# A minibinder against a DUF2190 family protein

The target was a DUF2190 family protein: MASFKKFNLPFGHANYPSSDEVTVYATPANKASVVVGASISNNTEFDLPCDVWILKAGGTTKHYLAKSKRVPAGETVQLIDSGQKIVLVGEASNYDTVFANAPTVDDGATTSFSCWLSIYEDVN

The starting minibinder had 78 residues: GQFVQINNHFTRKKGGPPKFSVEFEIEAKKEDSPEAEELEEQLERAAQKAGNAKSPAEFNRAMREMAQILAELARALQ

Here is the predicted structure of the unmutated complex.
Amino acid sequence: MASFKKFNLPFGHANYPSSDEVTVYATPANKASVVVGASISNNTEFDLPCDVWILKAGGTTKHYLAKSKRVPAGETVQLIDSGQKIVLVGEASNYDTVFANAPTVDDGATTSFSCWLSIYEDVN
Amino acid sequence: GQFVQINNHFTRKKGGPPKFSVEFEIEAKKEDSPEAEELEEQLERAAQKAGNAKSPAEFNRAMREMAQILAELARALQ
Repeated sequence: MASFKKFNLPFGHANYPSSDEVTVYATPANKASVVVGASISNNTEFDLPCDVWILKAGGTTKHYLAKSKRVPAGETVQLIDSGQKIVLVGEASNYDTVFANAPTVDDGATTSFSCWLSIYEDVN
Repeated sequence: GQFVQINNHFTRKKGGPPKFSVEFEIEAKKEDSPEAEELEEQLERAAQKAGNAKSPAEFNRAMREMAQILAELARALQ
């Protein structure tokens, strides 16, 4: 059986992972959507980790597209392979949601990361 | 249905070195070994270099080193 090893590697005044998660996309009620592209851009001069995950409607289990994924300074990385499609479903009061989180490295108005989704919405 | 592209910004730019902690998870299919223990020590040293870095270049070099060590460690534990 496989086992997991965890390392806590604190450095500087890091506050990641934090409660600064953002909602990237929430599937509209009574619709189905298809994510056909997902990427993360690091707009800082630092190599930094990021998290991107999906919560299924009514669930609490994180389905990671990226977990502590290093994104080199100034680079954009793809989160899904060409041709992969992810179906998201919205019900009347519960909907699949995409979340993202990354370190807070600035205190100004300029954001450090951009999360890009390409979605074909309302496919039903 | 329509094609929709969504762009969200979720972190703010800062005026100093990054402040964060990192939690890594490695799937292990083998018991620890002298190789894995050495790699774990190397990882801790690289993390200290990142924490003590005085420039973005030093920090980024340490982060790349950590990524390489994590990849080696993952292979050693499969």

Initially, binder strand 1 paired with target Cys115 through Glu121, while strand 2 followed the target's N-terminal segment. The binder's two helices covered target Phe7, Leu9 and Phe11. All structures and binding changes here were computed, not measured. Each step mutated the baseline, the best design so far.

## The paired strands and their surroundings

The thing to know about K19R+S21K is that it weakened the predicted interaction. Binder Lys19 had rested against target His13, and binder Ser21 had hydrogen-bonded to the target's Tyr16 backbone. Lysine may have been too long to replace serine, but no reliable pose emerged.

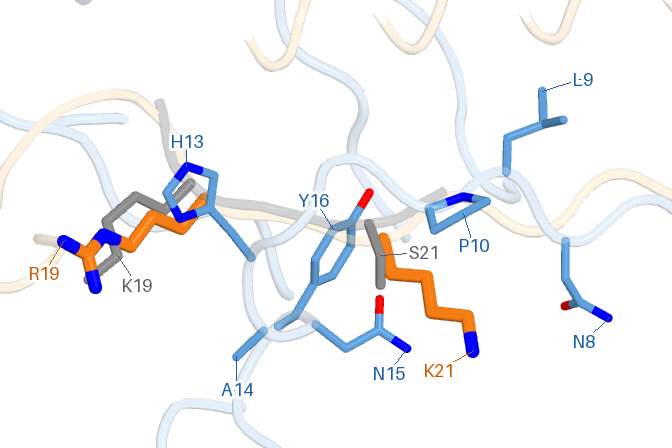
S21K and K19R near target Pro10, His13 and Tyr16, with old side chains gray, new ones orange and target residues blue. Only one of the repeated predictions is pictured each time, with dashes for its possible hydrogen bonds; a bond that most other predictions lack is treated as absent in the text.

For E23D+G51D+N60P, the prediction was greatly impaired binding. Binder Glu23 had formed a salt bridge with target Lys6, which the shorter aspartate might miss. Proline could also have disrupted binder helix 2.

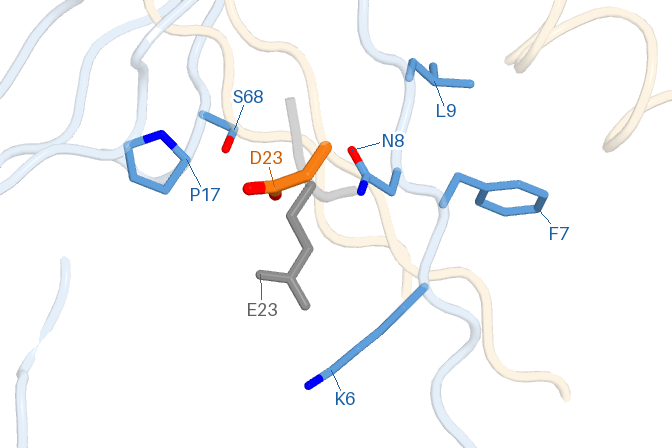
E23D laid onto the earlier pose, near target Lys6 and Ser68.

With E25L+A28L+L43K, the binder was expected to bind far worse. Binder Glu25 had paired with target Lys67, and binder Leu43 had touched target Phe7 and Leu9. Removing a charge pair and burying a lysine were both plausible costs.

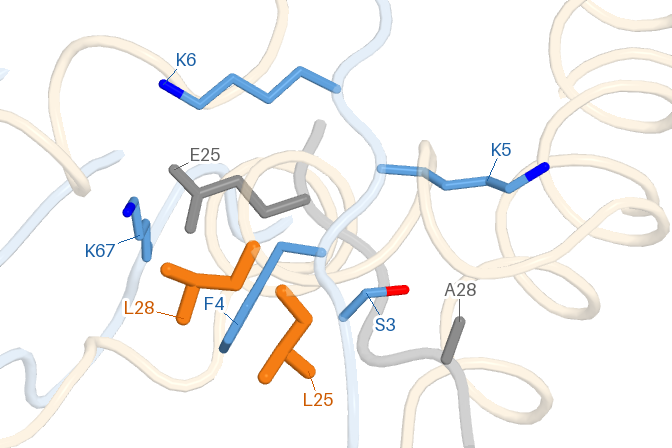
E25L and A28L laid onto the earlier pose, near target Ser3, Lys6 and Lys67.

K14H+E27V+L43K sharply weakened the modelled interaction. Binder Lys14 and Glu27 had only grazed the target, so suspicion again fell on lysine beside the hydrophobic patch, although L43K was never tested alone.

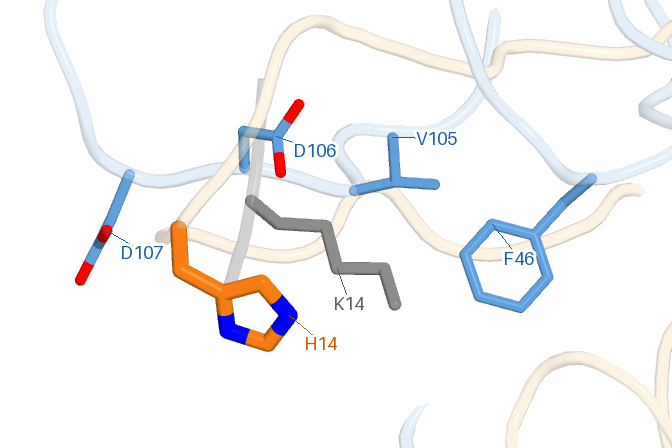
K14H laid onto the earlier pose, near target Val105, Asp106 and Asp107.

The calculation for F20M+A47K gave impaired binding. Binder Phe20 had nestled among target Phe11, Tyr16 and Pro49, and binder Ala47 against target Leu9. Either losing the ring or adding charge could have spoiled this nonpolar packing.

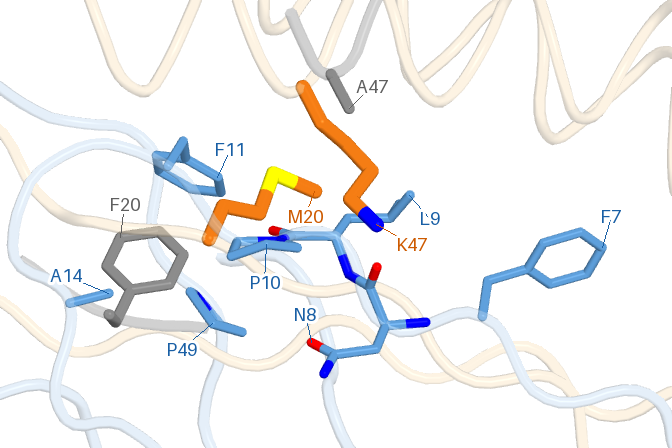
F20M and A47K laid onto the earlier pose, near target Leu9, Phe11 and Pro49.

Given H9Y+S21V, the binder was predicted to bind much worse. Binder His9 had hydrogen-bonded to target Ser114, where tyrosine might fit poorly. Valine lacked the hydroxyl that binder Ser21 had offered the target's Tyr16 backbone.

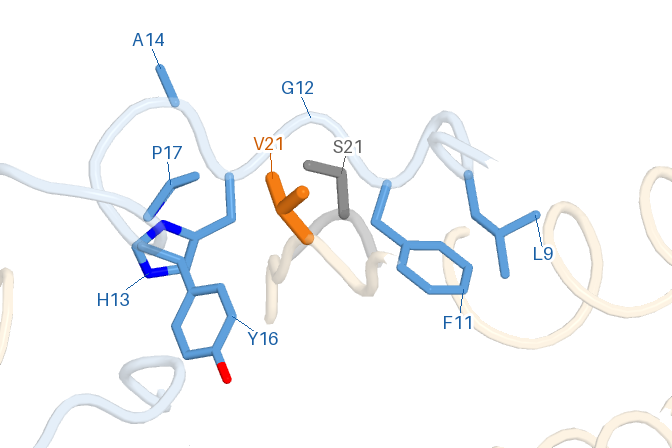
S21V near target Phe11, His13 and Tyr16.

## The helices and the strand ends

L43M+P56S greatly strengthened the predicted interaction and replaced the starting design as baseline. Binder Met43 kept target Leu9 but lost Phe7, while binder residue 56 left target Glu45 and Phe46 for Tyr16. The whole pose shifted, bringing binder Arg12 to target Ala102 and Thr104. Flexible methionine or the removal of a rigid proline may have permitted this; their effects could not be separated.

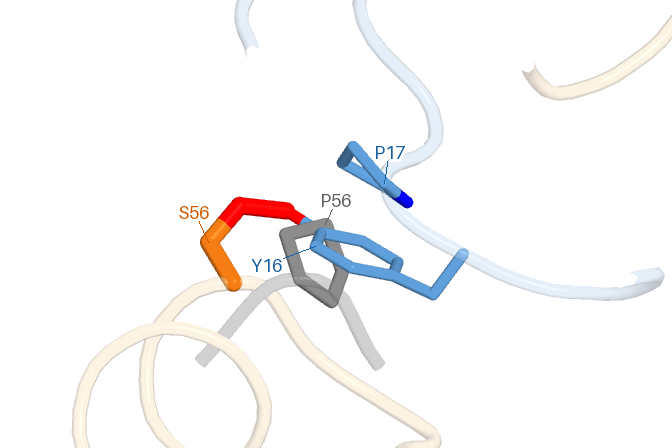
P56S near target Tyr16 and Pro17, with the old binder laid onto the new pose.

For Q2Y+F10I+P18T, the prediction was improved binding, and all three mutations were carried forward. Binder Tyr2 retained backbone pairing with target Glu121 and added packing against Asp122. Binder Ile10 held target Phe113 and also reached Val22. Binder Thr18 exchanged proline's packing for a backbone hydrogen bond with target Ala14, perhaps because threonine suits a strand and has the amide hydrogen proline lacks.

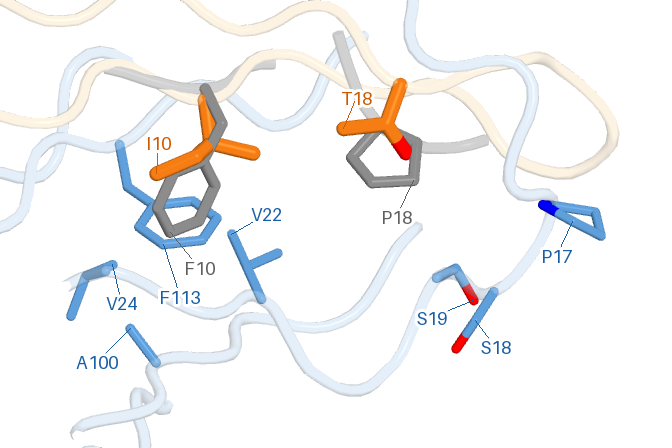
F10I and P18T near target Pro17, Val22 and Phe113.

With Y2L+A71E, the binder was expected to bind far worse. Binder Tyr2 had lain against target Asp122, and binder Ala71 against target Lys31. Glutamate beside lysine looked attractive, but there may have been too little room, or the lost ring may have mattered.

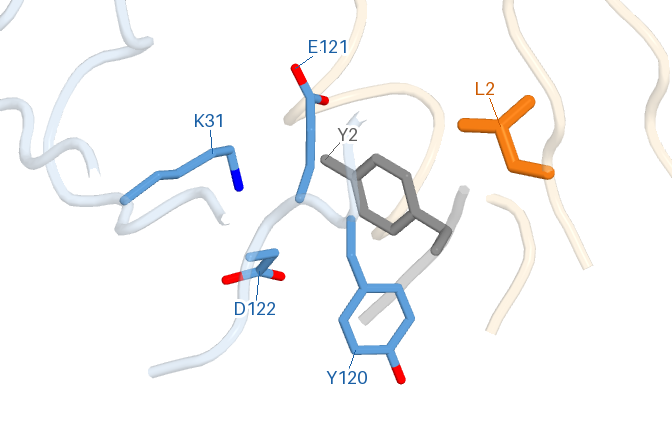
Y2L laid onto the earlier pose, near target Glu121 and Asp122.

## Around target Phe11, Val22 and Val24

F20D+F24Y+S56N severely weakened the computed interaction. Binder Phe20 had by now settled against target Phe11 and Val22, and binder Phe24 against target Phe7 and Leu9. A carboxylate and a hydroxyl probably suited those oily surfaces poorly.

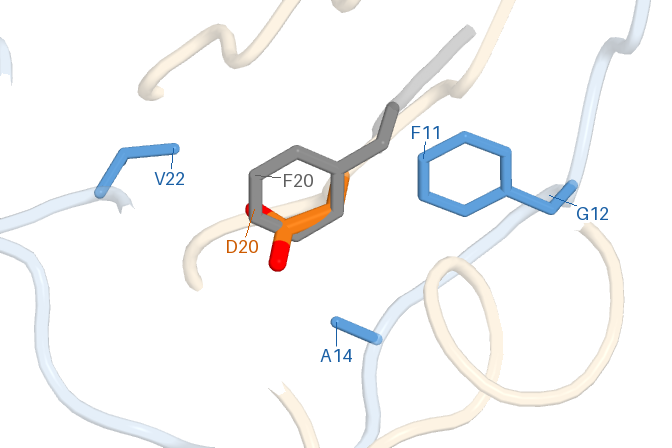
F20D laid onto the earlier pose, near target Phe11 and Val22.

Modelling K13E+F20M gave greatly impaired binding. Binder residue 13 let go of target Thr110, and binder Met20 kept neither phenylalanine's packing nor its backbone bonds to target Phe11 and Gly12. Strand 1 lost contacts too. The ring may have anchored the pairing, though the charge reversal could have contributed.

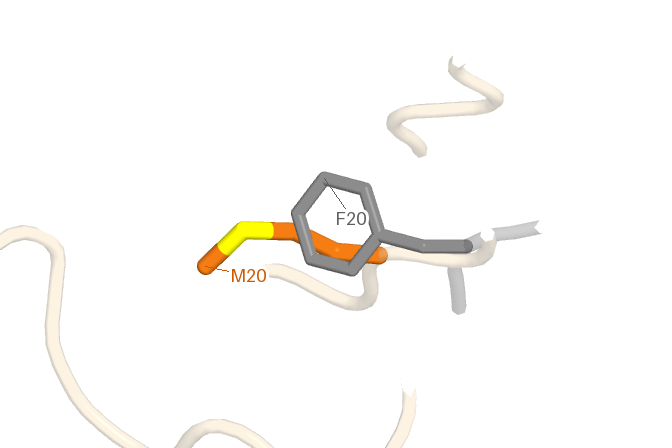
F20M, with the old binder laid onto the new pose.

Carrying N8D+A50R, the binder was predicted to bind much worse. Binder Asn8 had hydrogen-bonded to the target's Val24 backbone, and aspartate cannot donate as asparagine does. Arginine may also have crowded target Phe11, which binder Ala50 had touched.

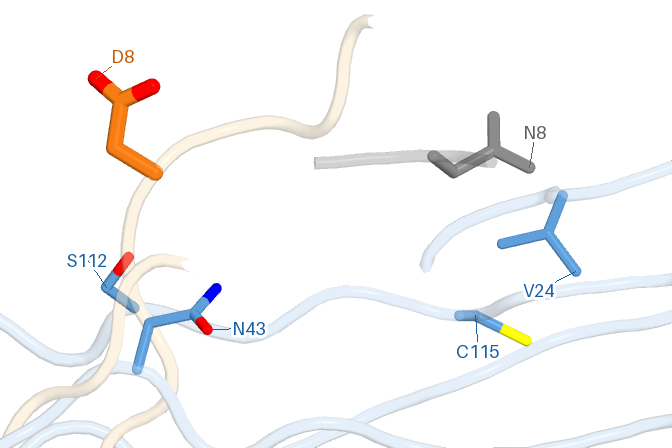
N8D laid onto the earlier pose, near target Val24 and Cys115.

F20R+A50L greatly weakened the predicted interaction. Both original binder residues had contacted target Phe11, so added charge or bulk there was a likely cause, though no dependable pose was available to check.

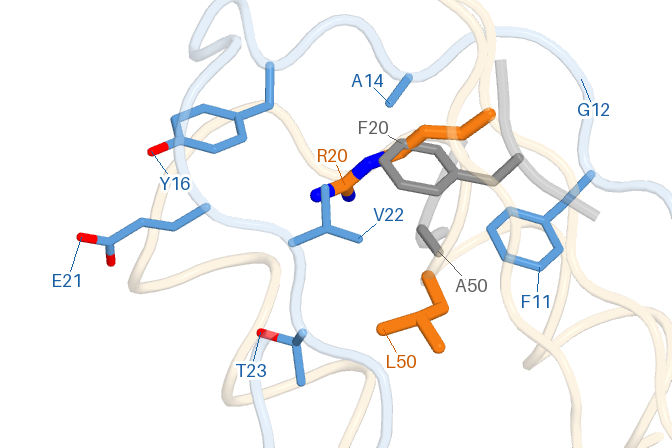
F20R and A50L laid onto the earlier pose, near target Phe11, Tyr16 and Val22.

The computed result for N8K+I10V+K13H was severely impaired binding. Binder Lys8 bonded to the backbone of target Thr23 instead of Val24, while binder Val10 kept isoleucine's partners and binder His13 hydrogen-bonded to target Thr110. Elsewhere, bonds to target Asn15 and Thr27 disappeared, suggesting a disturbance beyond the strand.

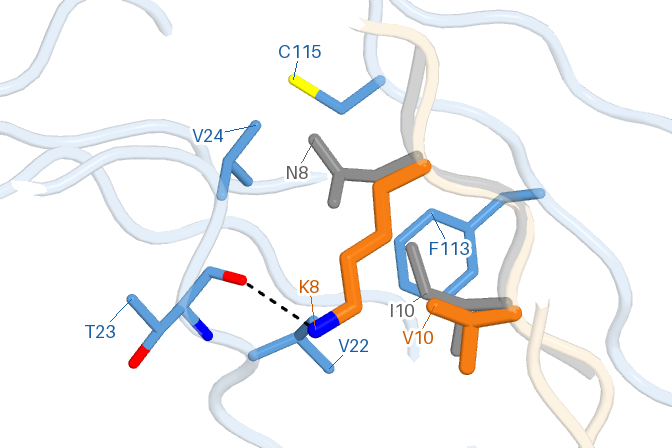
N8K and I10V near target Val22, Thr23, Val24 and Phe113.

## Helix 2 and the connecting loop

With K19L+A67L+R75E, the binder was expected to bind better, and this became the baseline. Binder Leu19 stayed against target His13. Binder Leu67 reached target Tyr25 and Ala26, where alanine had touched Pro28. Binder Glu75, unlike the arginine, formed a salt bridge with target Lys31, despite the target's nearby Asp122. Both fuller packing and charge pairing could have helped.

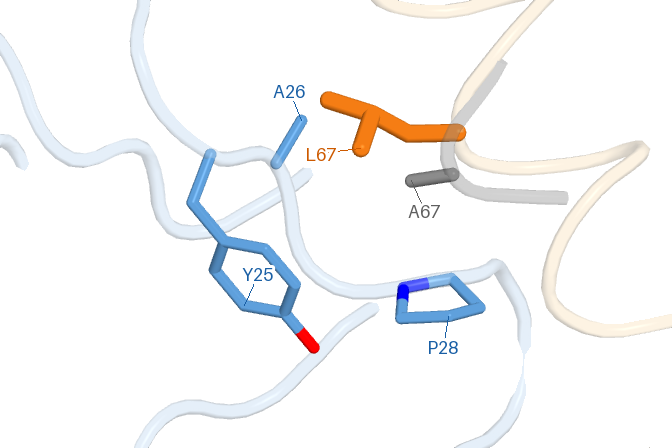
A67L near target Tyr25, Ala26 and Pro28.

P17S+S56E sharply weakened the modelled interaction. Binder Ser56 had hydrogen-bonded to target Asp20, which would probably repel glutamate. Binder Pro17 had leaned on target His13 and may also have stiffened the loop.

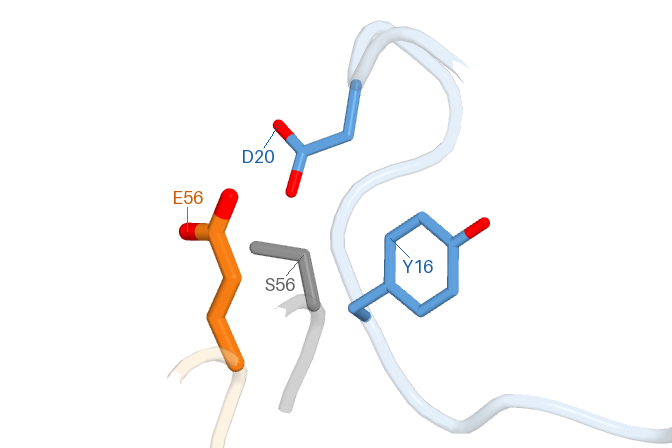
S56E laid onto the earlier pose, near target Tyr16 and Asp20.

For K13A+K14L+L70M, the prediction was greatly impaired binding. Binder Lys13 had touched target Thr110, binder Lys14 had paired with target Asp106, and binder Leu70 had met target Phe7. Losing the salt bridge was one plausible cause, but the pose was too uncertain to tell.

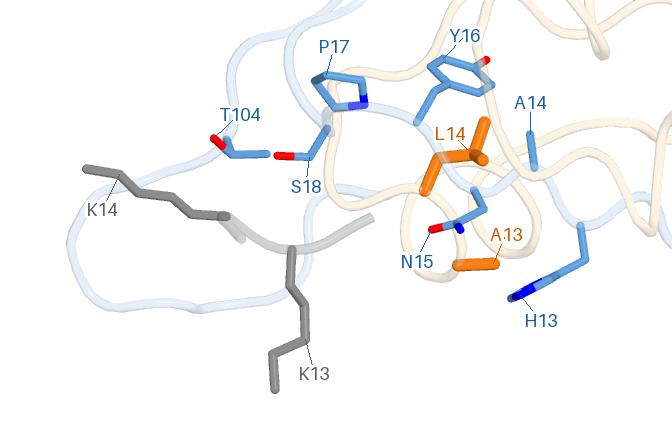
K14L and K13A laid onto the earlier pose, near target Asn15, Ser18 and Thr104.

## Beside target Ser114 and the N-terminal strand

With H9T+E25L+E40L, the binder was predicted to bind about equally well, so the baseline stayed. Binder Thr9 preserved the hydrogen bond to target Ser114, binder residue 25 moved from target Lys6 to Phe4, and binder Leu40 still touched target Phe7. This step apparently traded comparable contacts.

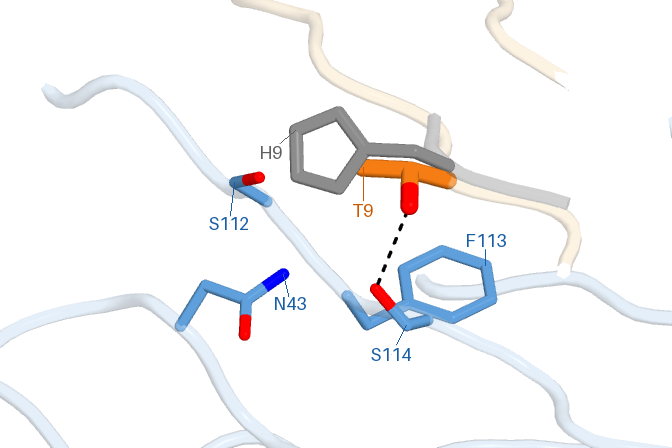
H9T near target Ser112, Phe113 and Ser114.

## The whole interface

The best design carried Q2Y+F10I+P18T+K19L+L43M+P56S+A67L+R75E. Its interface was confidently modelled, and its predicted binding was far better than at the start.

Its sequence was: GYFVQINNHITRKKGGPTLFSVEFEIEAKKEDSPEAEELEEQMERAAQKAGNAKSSAEFNRAMREMLQILAELAEALQ

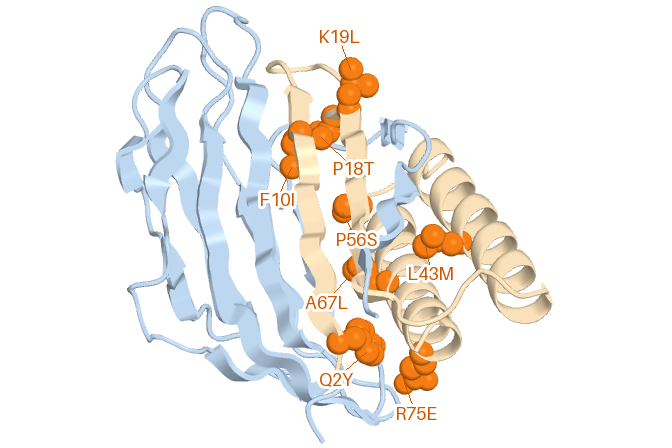
The final complex, with the target pale blue, the binder pale orange and side chains differing from the start as orange spheres.

The predictions favored a binder that paired its strands with both terminal segments of the target and covered the adjoining hydrophobic surface. Because mutations came in groups, individual preferences remain inferences.

On the binder's strands, they favored tyrosine at 2, asparagine at 8 for the target's Val24 backbone, isoleucine at 10, strand-forming threonine at 18, and phenylalanines at 20 and 24. On its helices, they favored methionine at 43 against target Phe7 and Leu9, a small hydroxyl at 56 beside target Asp20, leucine at 67 against target Tyr25, and an acid at 75 facing target Lys31. Binder positions 9, 25 and 40 tolerated change.

The predictions argued against replacing binder Asn8, Phe20 or the loop lysines at 13 and 14, putting lysine at 43 or 47, enlarging Ala50, or placing an acid at 56.